A helix with small and polar side chains is hard to grip, because a binder must bury what nonpolar surface there is without stranding polar groups away from water. Such a helix, beside a stretch of strand, formed the site on a PepSY domain-containing protein from Betaproteobacteria.

Target sequence: MKIATLLAITTLAASSFSMADNYYCATHPKSEWLAGSVAHTKIVAMGYKVKEFKESGNCYKIEGWNKEGQKVDVYFDPKTLDLVKSKLDD

Starting nanobody: QVQLVETGGGLVQPGGSLRLSCTASGFTSSDDFMNWVRQAPGKGLEWLSGIDIESPTTYYVDSVKGRFTISRDNAKNTLYLQMNSLQPDDTAVYFCARLSIYVDSFSNNKMYWGQGTQVTVSS

A model of the two together, with the target as the first chain:
Amino acid sequence: MKIATLLAITTLAASSFSMADNYYCATHPKSEWLAGSVAHTKIVAMGYKVKEFKESGNCYKIEGWNKEGQKVDVYFDPKTLDLVKSKLDD
Amino acid sequence: QVQLVETGGGLVQPGGSLRLSCTASGFTSSDDFMNWVRQAPGKGLEWLSGIDIESPTTYYVDSVKGRFTISRDNAKNTLYLQMNSLQPDDTAVYFCARLSIYVDSFSNNKMYWGQGTQVTVSS
């Protein structure tokens, strides 16, 4: 089991890694991030309906709905607000 | 029932100035972020400027820095946008937008919009 645990470490590490953070975005010093309120407002202006807005790893992440009404998780660069990743949550 | 009402739009010559107002009513949230956003004909929404309700901190998109000034008068529940050196590319419907922030959860945050006010910059 402990030797199998070492083999499962890759699985546990992958699970822990995926549970903890999403590192999809470029690394920026925190001082260069858009203020959260500015980022949130700009994302709504793009056409998203936001259920939850938060920091996730090196990104701003929203959970909400796109213009088509599809439920999405979307990751934005926190400095430029470029869309980095969009995942349908259906 | 919350409400945002924009006034002060109109027709102005290039180089002219306008002051927009946005009067708020019914808000009970504690840490709101107030914004001006515009939509030019055939374009998407463009965020211009924001200000915190409790802090002097202001934010601007680069294209309006030095020409537009956001301010507020909390006693009057009013947000302002002073727009100077207006050009034809500033022609748009201007919206007041307010992010209501509740101290106990970001998931309760909501964006409210006014009806918009038309600004037309033309000779």
């Amino acid at each position: 089991m402990k030797i199998a645990t070492l083999l499962a470490i890759t699985t546990l590490a992958a699970s822990s890694f995926s549970m903890a953070d999403n590192y999809y975005c470029a690394t920026h010093p925190k001082s260069e991030w858009l203020a959260g309120s500015v980022a949130h407002t700009k994302i709504v202006a793009m056409g998203y309906k936001v259920k939850e807005f938060k920091e996730s790893g090196n990104c701003y992440k929203i959970e909400g709905w796109n213009k088509e009404g599809q439920k999405v998780d979307v990751y934005f660069d926190p400095k430029t607000l470029d869309l980095v990743k969009s995942k349908l949550d259906d | 029932q919350v409400q945002l009402v924009e006034t002060g739009g109109g027709l102005v010559q290039p180089g002219g100035s306008l002051r927009l107002s946005c009067t708020a009513s019914g808000f009970t949230s504690s840490d709101d972020f107030m914004n001006w956003v515009r939509q030019a004909p055939g374009k998407g929404l463009e965020w211009l400027s924001g200000i915190d309700i409790e802090s002097p901190t202001t934010y601007y998109v680069d294209s309006v820095k030095g020409r537009f000034t956001i301010s507020r008068d909390n006693a009057k529940n009013t947000l302002y946008l002073q727009m100077n050196s207006l050009q034809p590319d500033d022609t748009a419907v201007y919206f007041c937008a307010r992010l209501s922030i509740y101290v106990d959860s970001f998931s309760n945050n909501k964006m409210y919009w006014g009806q918009g006010t038309q600004v037309t910059v033309s000779s």

All structures, and all judgments of whether binding rose, fell or held, were computed rather than measured. Numbering runs sequentially along each chain and follows no antibody scheme.

At the start, the binder's CDR1 residues F33 and N35 covered target S37, V38 and T41, while Y59 in CDR2 met target A35 and V38. Framework L45 and W47 also lay against the helix. From CDR3, L99 and N109 touched target H40, and M111 touched target T41 and V44.

## Variant 1

With Y to V at position 59 and L to Y at position 99, predicted binding came out far weaker than for the starting design. No reliable pose emerged. Lost cover over target A35 and V38, or crowding near target H40, could have been responsible.

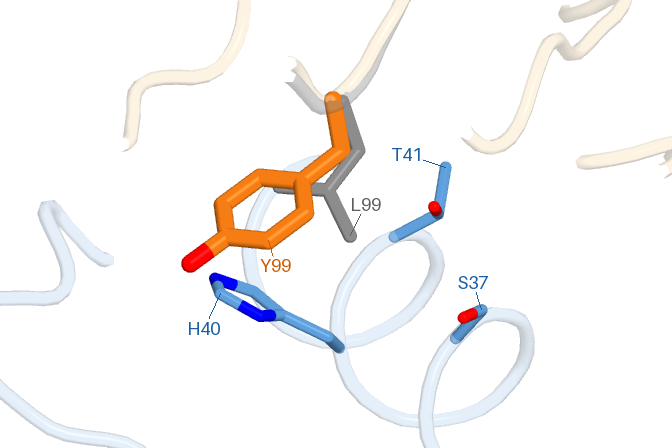
L to Y at position 99 on the earlier pose, near target S37, H40 and T41 (old side chain gray, new orange, target blue). Throughout, dashed lines are the polar contacts of just the one model drawn; only those that persist from model to model count as bonds in the text.

## Variant 2

The variant with N to F at position 109 was predicted to bind more strongly than the running best. Asparagine had reached only target H40, whereas phenylalanine also lay against target V50, K51 and E52. Its broad ring probably helped by bridging helix and strand. The mutation was kept.

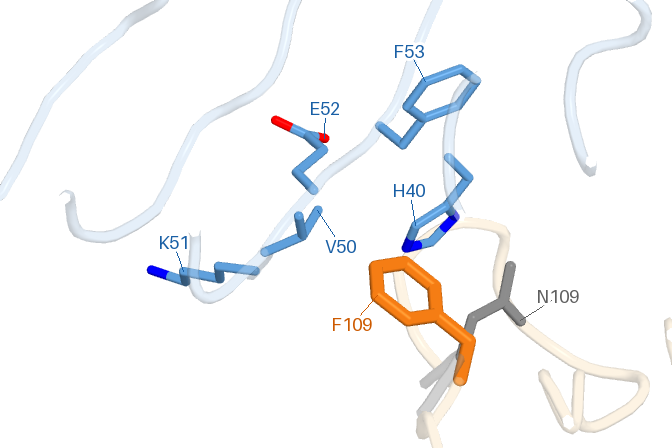
N to F at position 109, with target H40 and V50 to F53.

## Variant 3

Owing to D to N at position 31 and I to V at position 53, the modelled complex strengthened. Neither binder position, in CDR1 and CDR2 respectively, touched the target consistently before or after, so contacts did not explain the gain. Both mutations were carried forward.

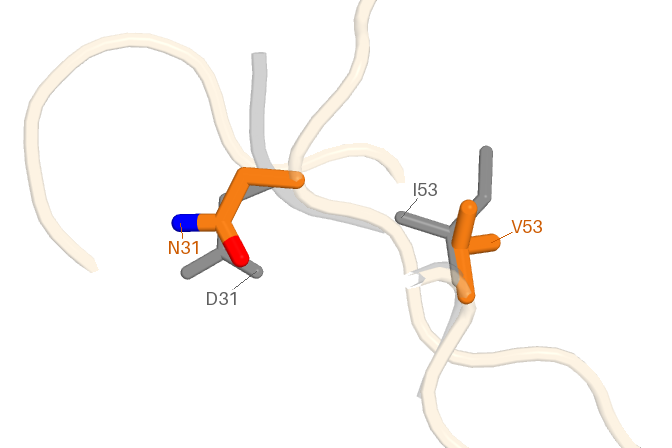
D to N at position 31 and I to V at position 53, with no target residue close enough to draw.

## Variant 4

This mutant carried F to D at position 109 and M to Y at position 111; predicted binding was greatly diminished. It could not be placed with confidence. A short, charged side chain had replaced the bridging ring, a plausible cost, but the residue over target T41 and V44 had changed too.

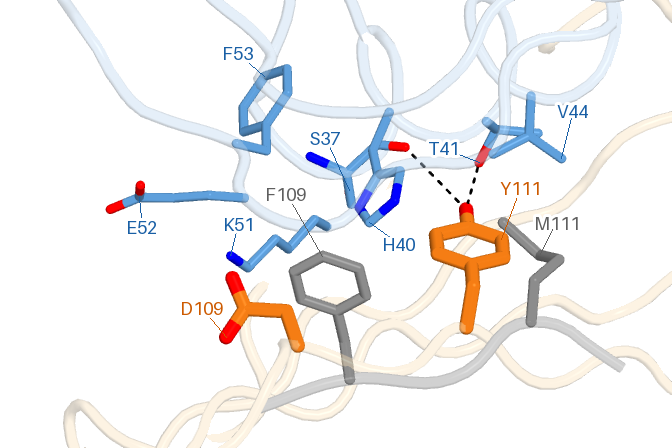
F to D at position 109 and M to Y at position 111, with target H40, T41, V44 and K51 to F53.

## Variant 5

With Y to D at position 102 and F to Y at position 109, computed binding came out far weaker than for the running best. The pose shifted, and Y109 only grazed target H40 and V50. In the running best, binder F106 of CDR3 had formed a backbone-to-backbone hydrogen bond with target F53 and rested against target K54; both contacts vanished. Position 102 had no lasting contact in either form, though it might have influenced the loop's shape.

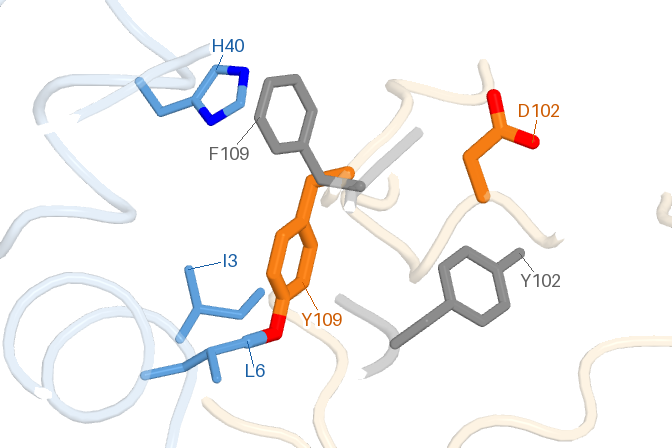
F to Y at position 109 and Y to D at position 102, with the old binder laid onto the new pose near target I3, L6 and H40.

## Variant 6

For Y to F at position 59 with F to Q at position 106, predicted binding fell far below that of the running best. No dependable pose showed which mattered more, losing a hydroxyl near target A35 and V38 or losing the ring against target K54.

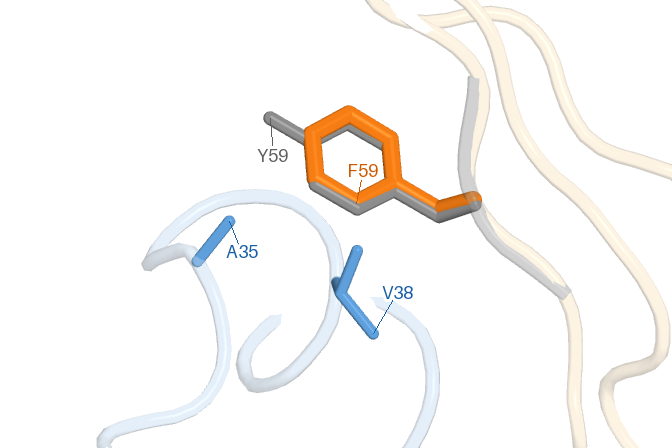
Y to F at position 59 on the earlier pose, beside target A35 and V38.

## Variant 7

Owing to F to L at position 33 and N to D at position 35, the modelled complex weakened sharply. Its geometry became uncertain. In the running best, F33 had covered target S37 and V38, and N35 had hydrogen-bonded to target T41. Leucine offered less surface, and aspartate may have put a charge where water was scarce.

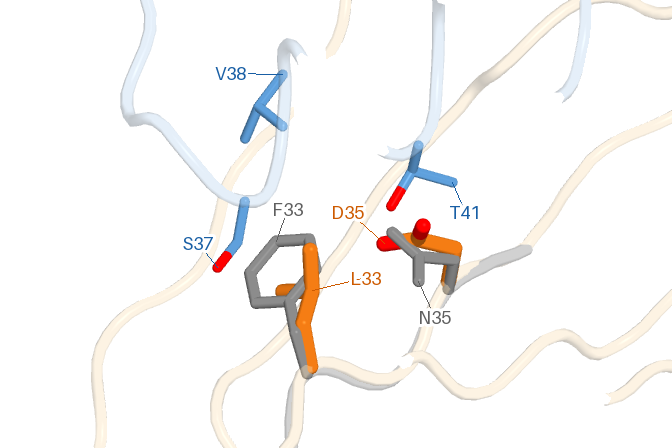
F to L at position 33 and N to D at position 35 on the earlier pose, with target S37, V38 and T41.

## Variant 8

The mutations were S to M at position 105 and M to D at position 111; expected binding dropped steeply. No convincing pose remained. S105 had only brushed target F53, while M111 had lain on target T41 and V44. Aspartate probably suited those methyl groups poorly, although its effect was not isolated.

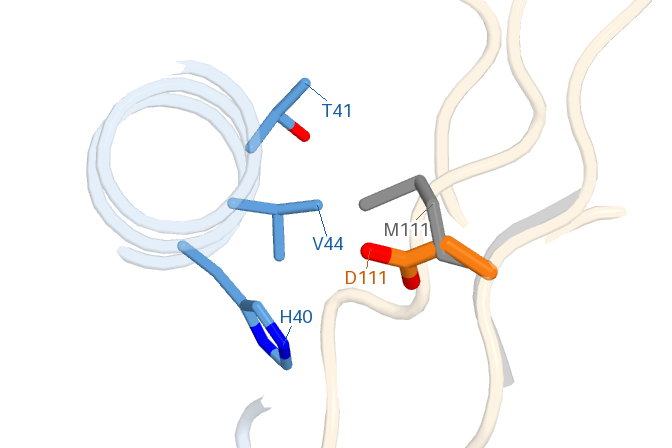
M to D at position 111 on the earlier pose, near target H40, T41 and V44.

## Variant 9

With N to Q at position 35, predicted binding came out far weaker than for the running best. Glutamine kept the amide group that had bonded to target T41, yet no reliable pose formed. One extra methylene was apparently too much for this space.

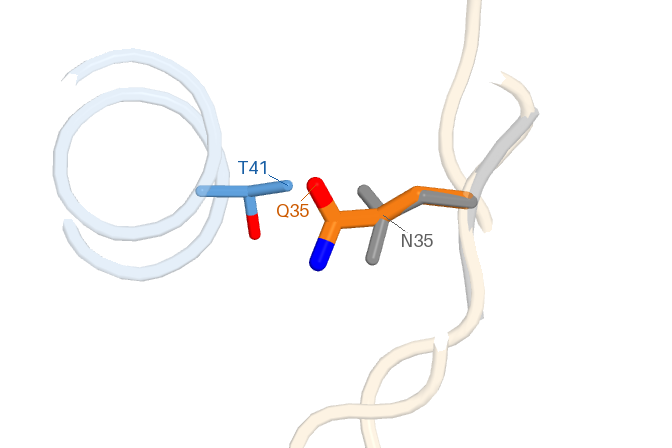
N to Q at position 35 on the earlier pose, beside target T41.

## Variant 10

The variant with F to Y at position 106 and M to L at position 111 was predicted to bind far more weakly than the running best. Its placement was unresolved. Both changes looked conservative, but a hydroxyl near target F53 and K54, or branching against target T41 and V44, may have spoiled the fit.

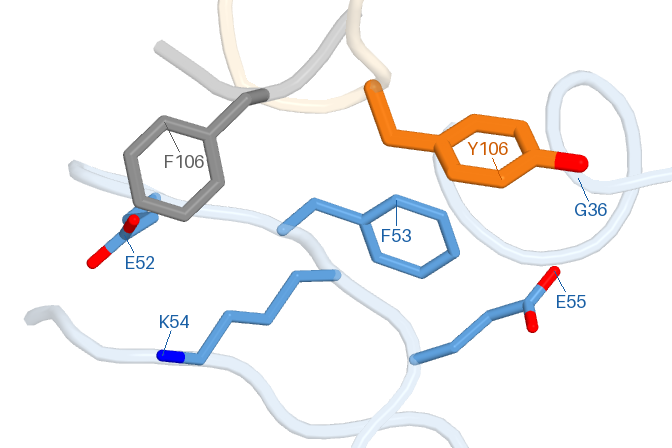
F to Y at position 106, with target G36 and E52 to E55.

## Variant 11

Owing to F to G at position 33 and S to I at position 105, the computed complex weakened greatly. No trustworthy pose was found. Glycine left no side chain to cover target S37 and V38, a likely penalty, though added bulk near target F53 could also have contributed.

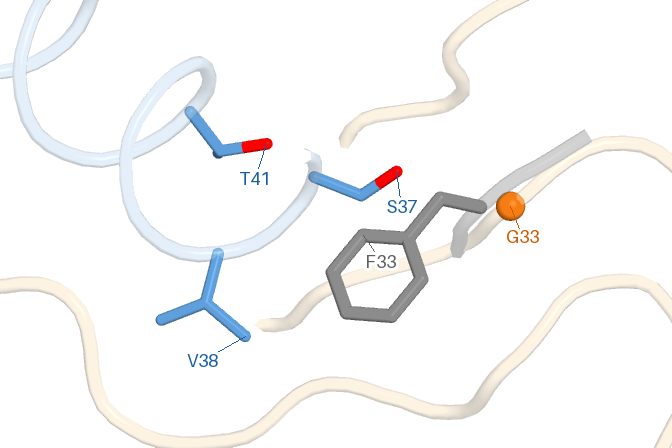
F to G at position 33 on the earlier pose, with target S37, V38 and T41.

## Variant 12

This mutant combined N to T at position 35 with V to D at position 103; predicted binding was enhanced. T35 still touched target T41 but lacked asparagine's hydrogen bond. Binder W47 now bonded to that threonine, and binder F33 and L99 also closed against it. The compact T35 may have allowed a snugger fit, although D103 in CDR3, without lasting target contact, could have helped indirectly. Both mutations joined the running best.

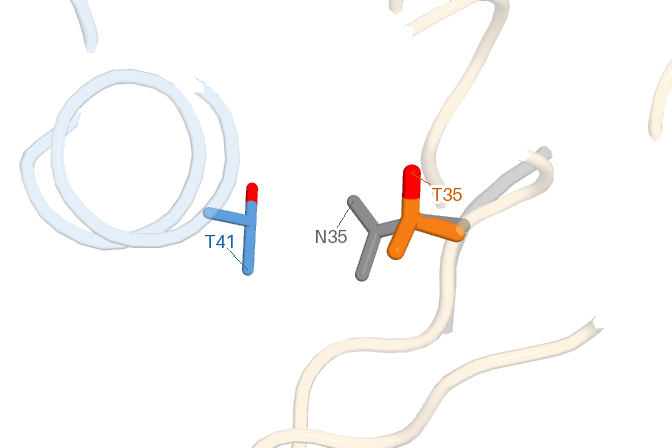
N to T at position 35, beside target T41.

## Variant 13

With F to M at position 33 and M to E at position 111, modelled binding came out far weaker than for the running best. Both positions lost touch with target T41, and binder F106 let go of the strand. E111 gained a hydrogen bond to target H40, which apparently could not repay those losses.

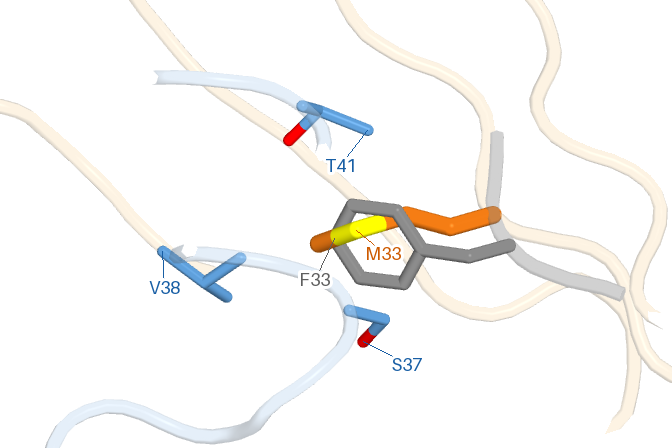
F to M at position 33, with target S37, V38 and T41.

## Variant 14

For Y to H at position 59 with F to V at position 109, predicted binding was weaker than that of the running best. H59 kept target V38 but lost target A35. V109 merely skimmed target H40, and binder F106 again lost its strand contacts. The smaller side chains seemed to lack the necessary reach.

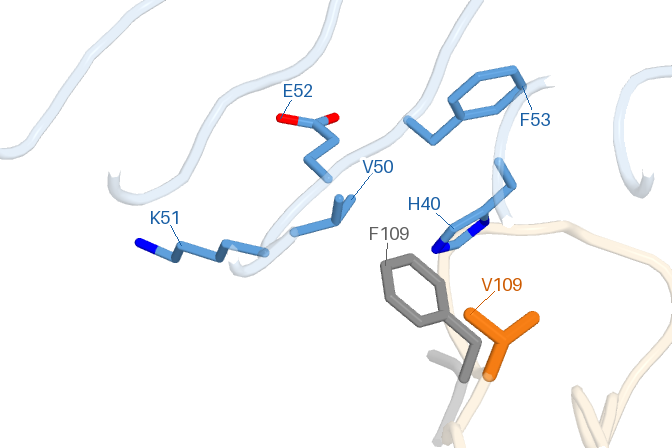
F to V at position 109, with target H40 and V50 to F53.

## Variant 15

After M to Y at position 111, the modelled complex held about as well as before. Tyrosine retained contact with target V44 but not target T41, and the running best kept its methionine. This tolerance suggested that D109 had been the larger problem in variant 4, although the background sequence differed.

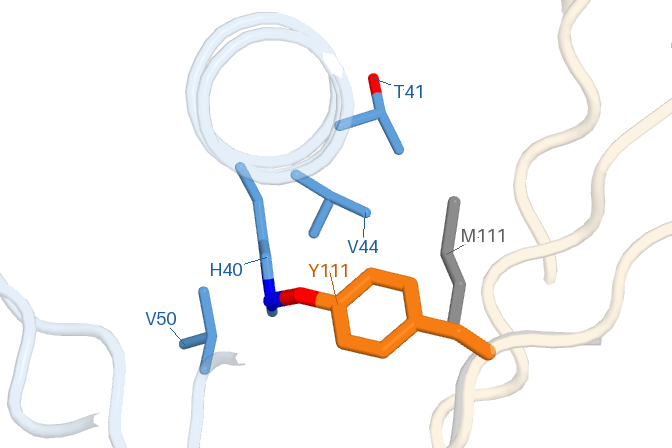
M to Y at position 111, with target H40, T41, V44 and V50.

## Variant 16

The mutant had F to Y at both positions 106 and 109; computed binding was diminished. Y106 hydrogen-bonded to target H40, and Y109 to the backbone of target K51, E52 and F53. However, the backbone-to-backbone bond from position 106 disappeared, as did packing against target V50 to E52 and K54. The new polar contacts were seemingly a poor trade.

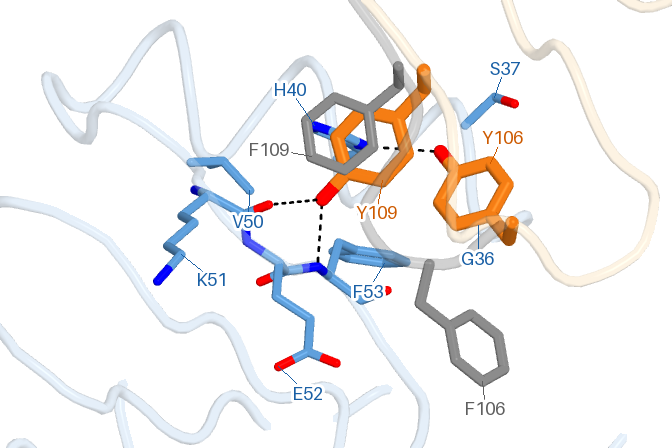
F to Y at positions 106 and 109, with target G36, S37, H40 and V50 to F53.

## Variant 17

With F to W at position 33, predicted binding came out far weaker than for the running best. No credible pose remained. Phenylalanine had fitted against target S37, V38 and T41, where the larger indole probably lacked room.

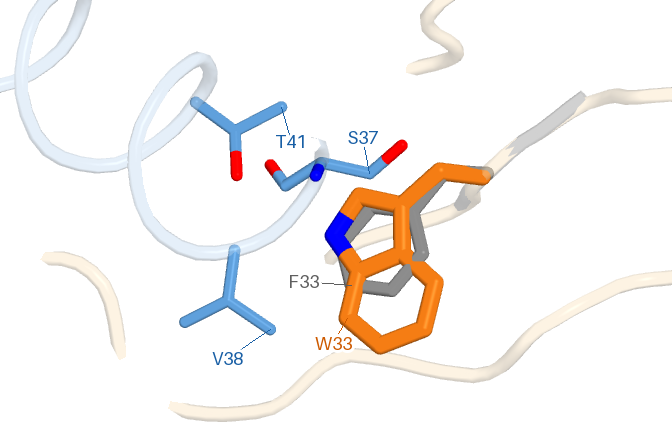
F to W at position 33 on the earlier pose, with target S37, V38 and T41.

## Variant 18

The variant with F to N at position 106 was expected to bind far more weakly than the running best. It gave no reliable pose. Asparagine could in principle make the same backbone bond to target F53, so the ring's contact with target K54 had probably helped hold the loop in place.

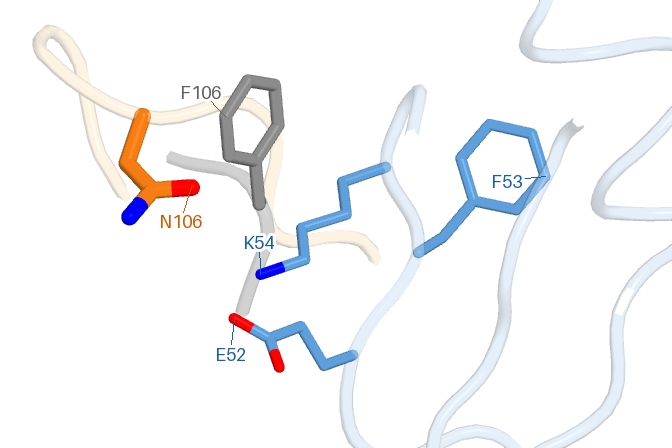
F to N at position 106 on the earlier pose, with target E52, F53 and K54.

## What the target favored

The overall best was variant 12, predicted to bind far better than the start. It carried D to N at position 31, N to T at 35, I to V at 53, V to D at 103 and N to F at 109.

Final sequence: QVQLVETGGGLVQPGGSLRLSCTASGFTSSNDFMTWVRQAPGKGLEWLSGIDVESPTTYYVDSVKGRFTISRDNAKNTLYLQMNSLQPDDTAVYFCARLSIYDDSFSNFKMYWGQGTQVTVSS

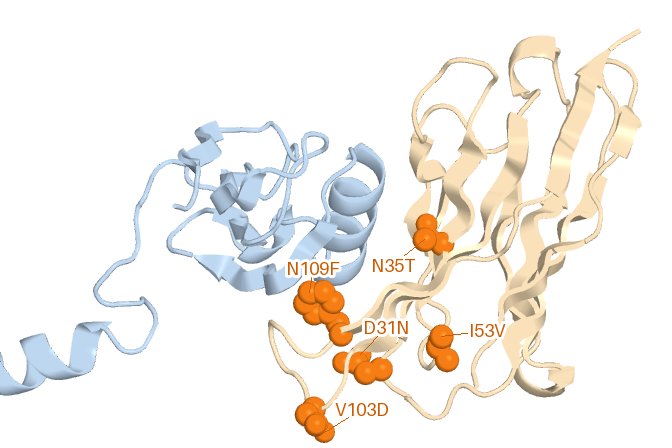
The final complex, with target pale blue, binder pale orange and side chains that differ from the start as orange spheres.

The predictions favored a binder that held helix and strand together. On the helix, this meant enclosing target T41 with phenylalanine at binder position 33, a compact residue at 35, L99 and a hydrogen-bonding W47, flanked by binder Y59 and L45. Over target V44, position 111 accepted a sizeable uncharged side chain, either methionine or tyrosine. On the strand, the predictions favored two phenylalanines, one at 109 bridging from target H40 and one at 106 resting on target K54 while its backbone paired with target F53.

The clearest things to avoid, each tested alone, were a longer amide at 35, a larger ring at 33 and a small polar residue at 106. Acidic residues at 109 or 111, and hydroxyls on the strand-facing rings, also fared poorly in the predictions, though they were tested only in paired mutations.